Designing a minibinder against a NIPSNAP domain-containing protein

The binder covers a stretch of helices and the neighbouring strands on a NIPSNAP domain-containing protein from Gammaproteobacteria. This surface mixes nonpolar side chains with several arginines. All structures and binding outcomes here are computed predictions, untested by experiment.

The target sequence is: MIDELREYQFTTQAWEKYWGLFESLCLPIRGDEYGKLQGMWQERVGDKVTFRHIWRYDSLDERARLRGELIKVDAWRESFLPQAAPQVSKQFLQVLTPKLETNLDSLAPVRYLHVYRCPTGKAGAVIQQISTAIAQERVQVCGLWATEFSDPNQVVVMGPNAEAPPVDIQSSLVIETRTLKPLGIQAA

The 64-residue starting binder, our first baseline, is: MSSEEKLIDEILKELKKLGFTDAMREVIRKFINQEYGGPEKIIQYYLNNPEKAADAFEEFLDKF

Predicted structure:
């Protein structure tokens, strides 16, 4: 089981058009049949909008099969992609392994993204320390992921709190924290 | 017609064999500008190998 994190960047105007198309076309076309949506968030810094969304698949092979079927859907090929794809300024795709059981409901409280840039070989220790802190109820975390691609030394955390879960790792660790605004059904 | 416009036409011709329409024209333009922007030699290579350009474009579509 894998989670694909998709990160698209836009100007404000392009984002407004893209989100309209995503909500009116992408979500209805895909439903639960072309990967299972785990969450959707935006981050705004000035005129730059970053759209983050996570889709779950049983495997990378199943993802390839389902996306091959998706491109055959007329409305995807002829309505969504031609209008939506030109709006995207930049995109970054990542393959993650979930370390917690998650779904749309359990990820609804997410307000922050914490990305741990670990020293080579230390991602496992960071994951283990965060997992232990969760089990001991010392931190509130909604999602915890290992990264398979592109950076295996990255750990991804999503949760309700601006403070990243503390870890005891040597000084080369960097933590990048982003504010996330939930979108669609999770914005309730 | 520019070399870019010729390449767009050739990619679209190959894609129409798979059920795509002219609606993809602007997406193809985006692909060319993101992946190959600038080097005329790369554009000329793909004009001579349009099915390889179409294959690369299908991989590009997987990003969306």
């Amino acid at each position: 089981m894998i989670d694909e994190l998709r990160e698209y960047q836009f100007t404000t105007q392009a984002w407004e058009k893209y989100w309209g198309l995503f909500e009116s076309l992408c979500l209805p076309i895909r439903g639960d049949e072309y990967g299972k949506l785990q969450g959707m968030w935006q981050e705004r810094v000035g005129d730059k909008v970053t759209f983050r969304h996570i889709w779950r698949y049983d495997s990378l092979d199943e993802r390839a099969r389902l996306r091959g079927e998706l491109i055959k859907v007329d409305a995807w090929r002829e309505s969504f992609l031609p209008q939506a794809a030109p709006q995207v300024s930049k995109q970054f795709l990542q393959v993650l392994t979930p370390k917690l059981e998650t779904n749309l409901d359990s990820l609804a409280p997410v307000r922050y993204l914490h990305v741990y840039r670990c020293p080579t070989g230390k991602a496992g220790a960071v994951i283990q320390q965060i997992s232990t802190a969760i089990a001991q109820e010392r931190v509130q975390v909604c999602g915890l992921w290992a990264t398979e691609f592109s950076d295996p030394n990255q750990v991804v955390v999503m949760g309700p709190n601006a403070e990243a879960p503390p870890v005891d790792i040597q000084s080369s660790l960097v933590i990048e924290t982003r504010t996330l605004k939930p979108l669609g059904i999770q914005a309730a | 017609m520019s070399s870019e416009e010729k390449l767009i036409d050739e990619i679209l011709k190959e894609l129409k064999k798979l059920g795509f329409t002219d609606a993809m024209r602007e997406v193809i333009r985006k692909f060319i500008n993101q992946e190959y922007g600038g080097p005329e030699k790369i554009i000329q290579y793909y004009l001579n190998n349009p099915e390889k350009a179409a294959d690369a474009f299908e991989e590009f579509l997987d990003k969306f």

Each mutant is built on the baseline, the best design so far, and compared with it. Substitutions are always in the binder.

What does F20Q/F64L do to binding? Phe20, in a loop, rests on the target's Ile71 and Arg77, and the terminal Phe64 on its Ala85, Val88 and Gln91. Predicted binding weakens, and no reliable pose emerges. Losing two aromatic rings probably removes useful packing.

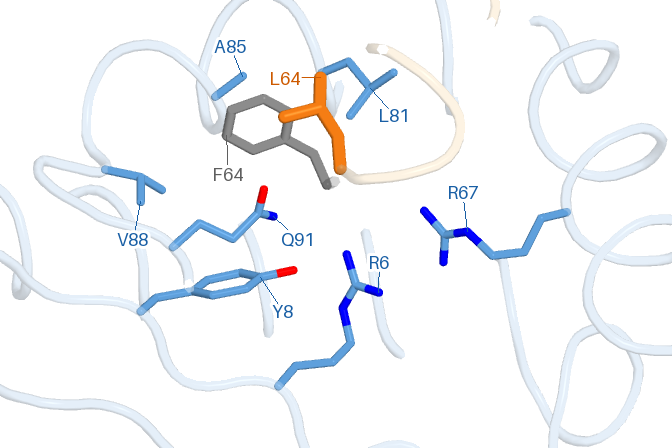
F64L near target Ala85, Val88 and Gln91, with the old side chain gray, the new one orange and target residues blue. Each close-up shows one of several predicted models, with close polar atoms joined by dashes; only those that persist from model to model count as bonds in the text.

Does M24V/K30E make the binder stick better? Met24 lies against target Arg77, Leu81 and Pro82, while Lys30 touches Ala85 and Pro86 and hydrogen-bonds to the Val88 backbone. No, modelled binding is worse, with the placement uncertain. Valine has less reach, and glutamate cannot donate lysine's hydrogen bond, so either could be responsible.

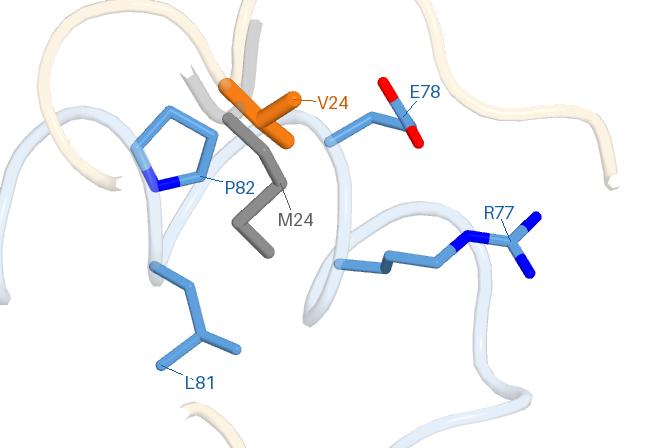
M24V beside target Arg77, Leu81 and Pro82.

What would you expect from F20Q/F64E, which replaces the rings lying on target Ile71 and Val88? Expect much weaker binding, with no dependable pose. Only position 64 differs from the first mutant, suggesting that this largely nonpolar site tolerates a charge less well than a leucine.

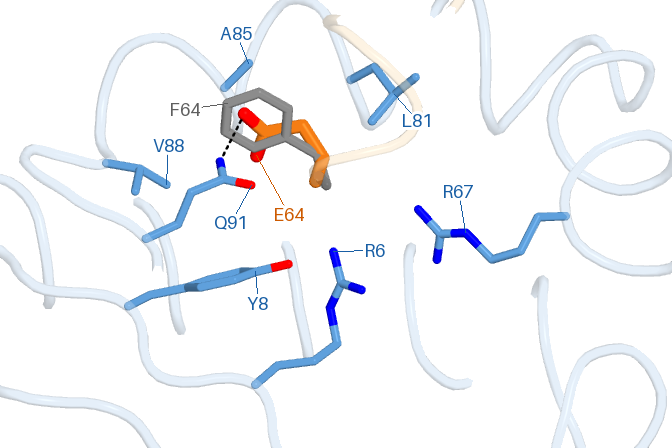
F64E near target Ala85, Val88 and Gln91.

How would K30H/L61Q change engagement? Lys30 bonds to the target's Val88 backbone, and Leu61, in the fourth helix, meets its Ile71. Predicted engagement weakens sharply, leaving the pose unresolved. Histidine may be too short for that bond, and glutamine too polar for isoleucine.

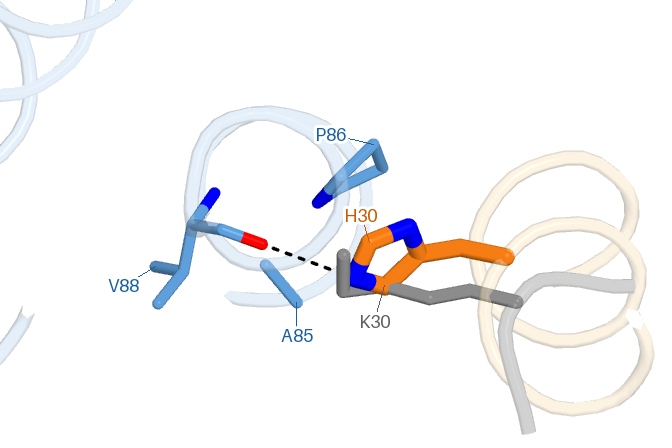
K30H beside target Ala85, Pro86 and Val88.

Is A23Q/E26L at least as good as the baseline? Ala23 sits on target Pro82, and Glu26 grazes Pro86. Yes, it roughly matches it in the prediction. Both new residues keep those contacts, although binder Thr21 stops packing on target Glu78, and Met24 on Arg77. These positions seem tolerant, but the baseline stays.

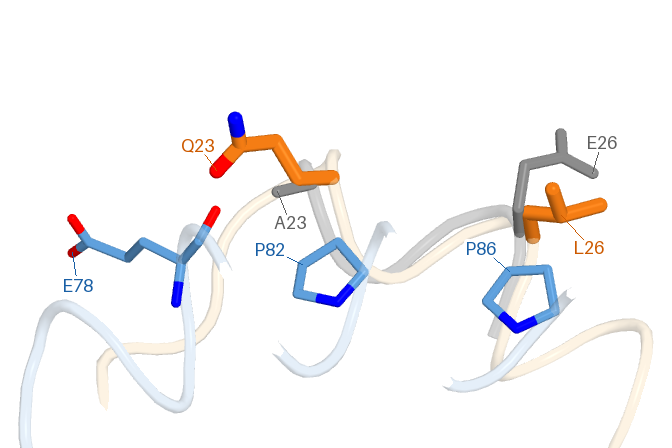
A23Q/E26L near target Glu78, Pro82 and Pro86.

What does G19Y/T21R do to binding? Gly19 only brushes target Arg77 and Glu78, and Thr21 leans on Glu78. Computed binding weakens, and the binder cannot be placed with confidence. Arginine might seem a natural partner for glutamate, but two bulky residues may crowd or reshape this loop.

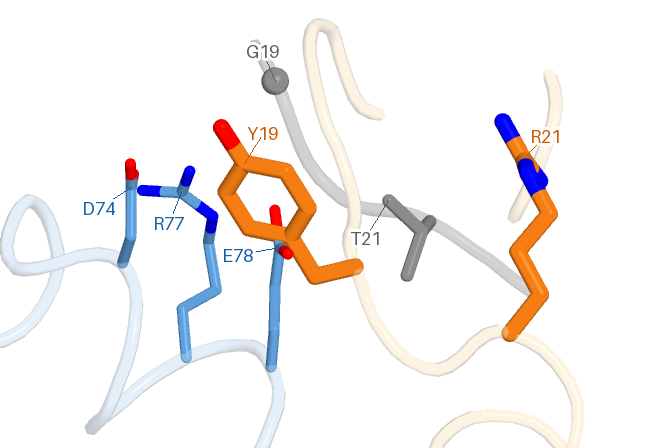
G19Y/T21R laid onto the baseline pose, near target Asp74, Arg77 and Glu78.

Does T21V/F64L help the binder stick? Thr21 contacts target Glu78, and Phe64 covers Ala85, Val88 and Gln91. No, predicted binding is worse, without a trustworthy pose. Valine keeps threonine's shape but lacks its hydroxyl. Both mutants containing F64L fall behind, which casts suspicion on the lost ring without isolating it.

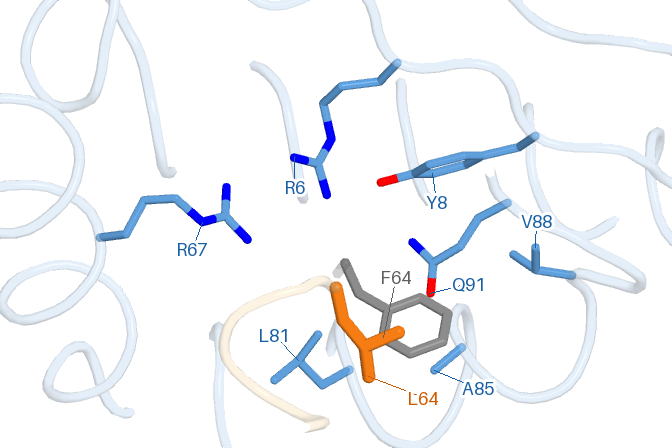
F64L near target Leu81, Ala85, Val88 and Gln91.

What would you expect from M24S/K30G? Met24 spans target Arg77, Leu81 and Pro82, and Lys30 reaches Ala85, Pro86 and Val88. Expect far weaker binding and no settled pose. The loss exceeds that of M24V/K30E, plausibly because even less side chain remains and glycine can loosen the second helix.

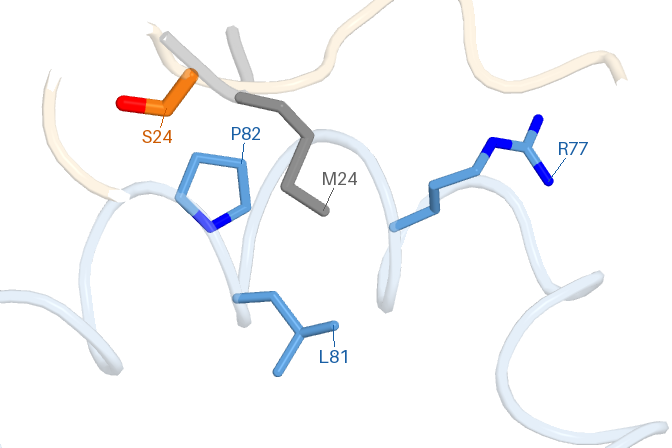
M24S laid onto the baseline pose, beside target Arg77, Leu81 and Pro82.

How would D22G/N33Y change engagement? Neither Asp22, in the loop, nor Asn33, in the second helix, has a consistent target contact. Predicted engagement strengthens greatly, and this mutant becomes the baseline. Gly22 just skims target Glu78 and Tyr33 makes no lasting contact, but their neighbours gain hydrogen bonds: the binder's Thr21 backbone to Glu78, and its Gln34 to target Gln91. Glycine may let the loop settle, or removing aspartate may ease repulsion from Glu78, though Tyr33 could also contribute.

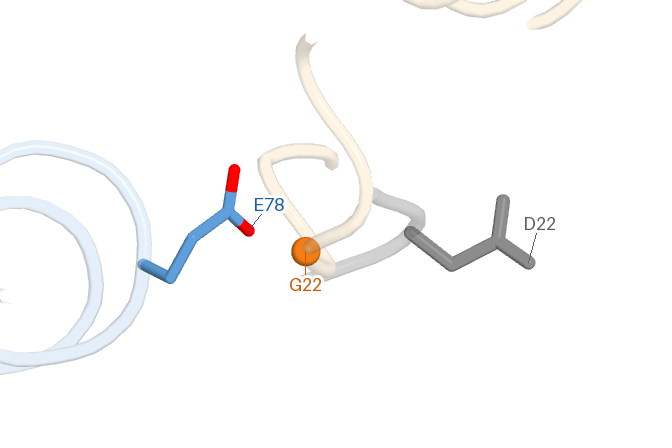
D22G beside target Glu78, with the old binder laid onto the new pose.

Does F20I/F64Y measure up to the new baseline? Phe20 packs on target Ile71 and Arg77, and Phe64 on Ala85, Val88 and Gln91. No, it is predicted to fall far short. Ile20 keeps Arg77 and forms a backbone hydrogen bond to Glu78, but loses Ile71. Tyr64 retains its packing and adds a hydrogen bond to Gln91. Lost nonpolar contact or an awkwardly buried hydroxyl might outweigh the new bonds.

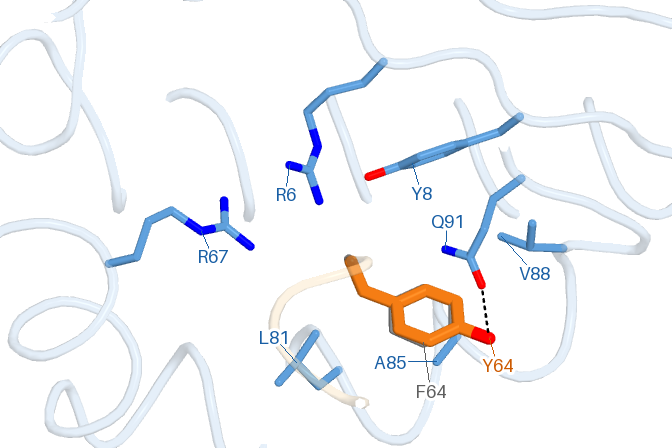
F64Y near target Ala85, Val88 and Gln91.

What does F20V/D62E do to binding? Phe20 meets target Ile71 and Arg77, while Asp62 forms salt bridges with Arg63 and Arg67 and backbone hydrogen bonds with Arg6 and Arg67. Modelled binding weakens greatly. Val20 loses steady contact. Glu62 touches Ile71 and keeps the backbone bond to Arg67, but neither salt bridge.

The binder's Gly19 and Thr21 also lose their backbone bonds, and its Leu61 leaves Ile71. New links from binder Glu58 to target Arg77, and from the Phe64 backbone to Arg67, apparently fail to compensate. Keeping a charge need not preserve its geometry.

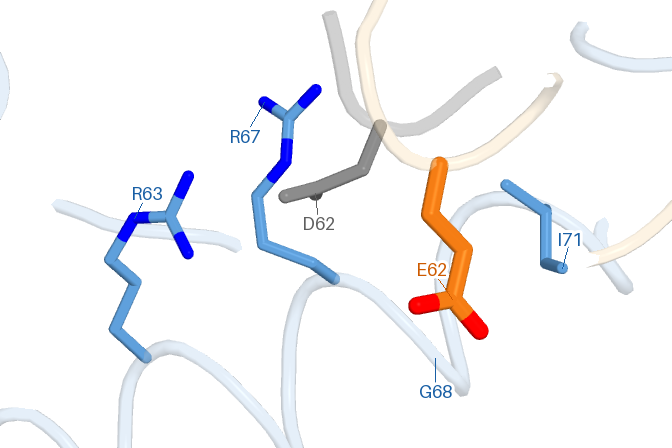
D62E near target Arg63, Arg67 and Ile71.

Does Q44D/A56K make the binder stick better? Gln44 and Ala56, in the third and fourth helices, have no regular contact with the target. Yes, predicted binding improves, and this mutant becomes the baseline. Neither new residue makes a steady contact, and binder Lys63 loses its backbone bond to target Gln91. The contacts do not explain the gain, which might arise within the binder's fold.

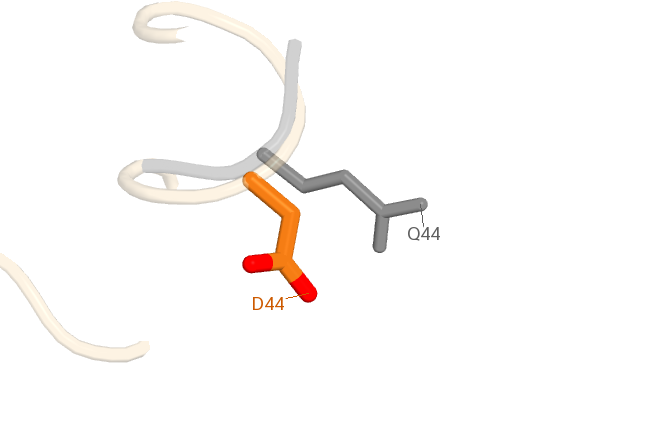
Q44D, with no target residue close enough to be drawn.

What would you expect from V27A/Q34S? Val27 nestles against target Pro82, Ala85 and Pro86, and Gln34 hydrogen-bonds to Gln91. Expect much weaker binding, with the pose in doubt. Both replacements are shorter, so alanine may leave a gap and serine may not reach its partner.

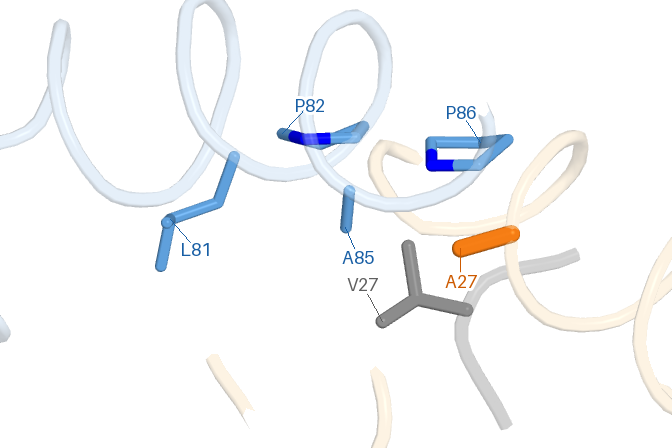
V27A beside target Pro82, Ala85 and Pro86.

How would D62S/F64K change engagement? Asp62 pairs with target Arg63 and Arg67. Phe64 keeps its original packing and, in this baseline, has a backbone bond to target Tyr8. Computed engagement drops steeply, and no convincing pose is found. Removing an acid and adding a base near arginines probably hurts, as may losing the ring.

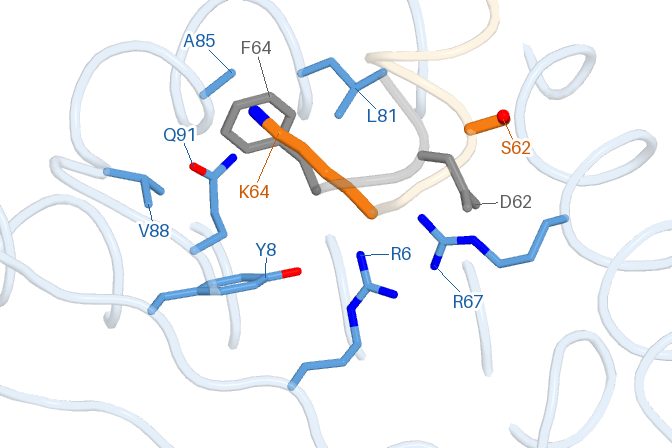
D62S/F64K laid onto the baseline pose, near target Arg6, Arg67, Val88 and Gln91.

Is L61A/F64E at least as good as the baseline? Leu61 now touches target Ile71 and Leu81, and Phe64 lies over Ala85, Val88 and Gln91. No, it falls far short in the prediction, with no secure placement. The binder's tail gives up two large hydrophobic side chains, likely leaving this patch poorly covered.

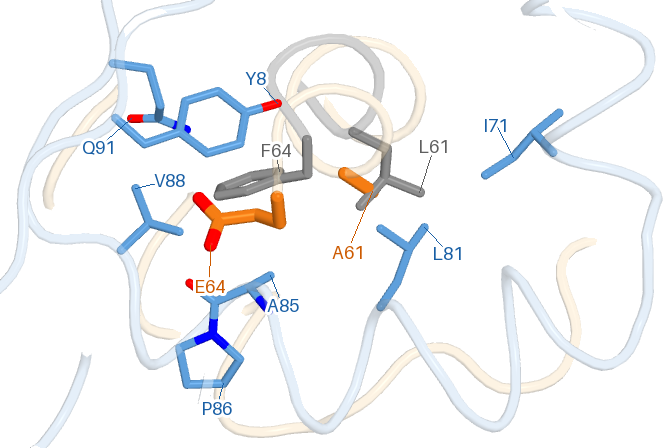
L61A/F64E laid onto the baseline pose, near target Ile71, Leu81, Ala85 and Val88.

What does D62Q/K63V do to binding? Asp62 bridges target Arg63 and Arg67, and the binder's Lys63 makes backbone hydrogen bonds to target Arg6 and Tyr8. Predicted binding weakens greatly, and the pose is unreliable. Neutral glutamine cannot form salt bridges, and branched valine may disturb the end of the helix.

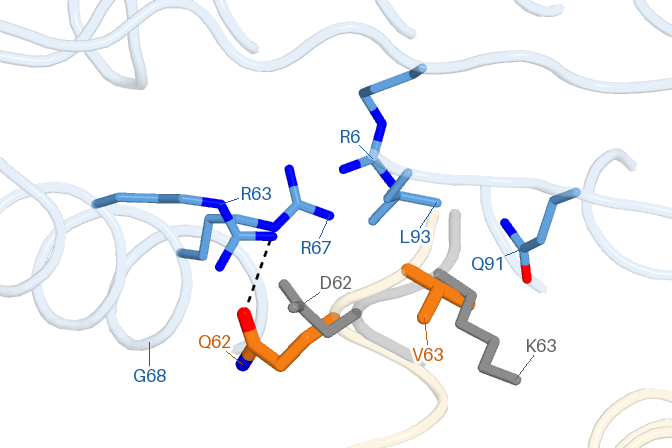
D62Q/K63V near target Arg6, Arg63, Arg67 and Gln91.

Does L61F/D62P help the binder stick? Leu61 fits against target Ile71 and Leu81, while Asp62 engages Arg6, Arg63 and Arg67. No, modelled binding is far worse, with no clear pose. Proline removes the charge and strains a helix, and phenylalanine may be too bulky, but their effects cannot be separated.

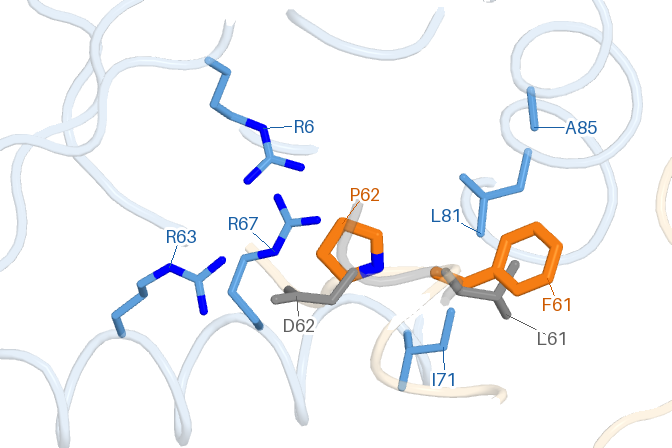
L61F/D62P laid onto the baseline pose, near target Arg63, Arg67, Ile71 and Leu81.

The best design overall carries D22G/N33Y/Q44D/A56K. It has a confidently modelled interface and is predicted to bind far better than the starting binder.

Its sequence is: MSSEEKLIDEILKELKKLGFTGAMREVIRKFIYQEYGGPEKIIDYYLNNPEKAADKFEEFLDKF

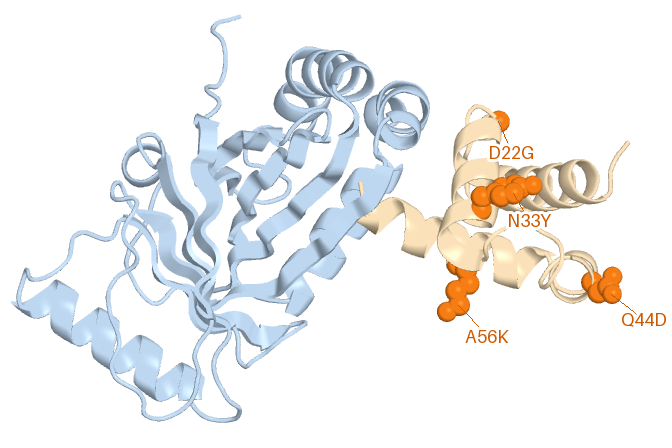
The final complex, with the target pale blue, the binder pale orange and side chains that differ from the start as orange spheres.

Because substitutions came in pairs, the needs of individual positions are inferences. The predictions favor hydrophobic cover for the target's helices: binder Phe20 on Arg77, Met24 on Leu81 and Pro82, Val27 between Pro82, Ala85 and Pro86, Leu61 on Ile71 and Leu81, and Phe64 over Ala85 and Val88.

They also favor polar groups with suitable reach: binder Asp62 for target Arg63 and Arg67, Lys30 for the Val88 backbone, Gln34 for Gln91, and Thr21 for Glu78. The tail's backbone should stay placed to bond with target Arg6 and Tyr8.

Avoid shrinking the hydrophobic anchors, putting a charge at position 64, replacing Asp62 even with glutamate, or adding bulk at 19 and 21 together. Positions 23 and 26 appear more forgiving. Here, the predicted gains come from keeping the contact residues and changing positions beside or away from them.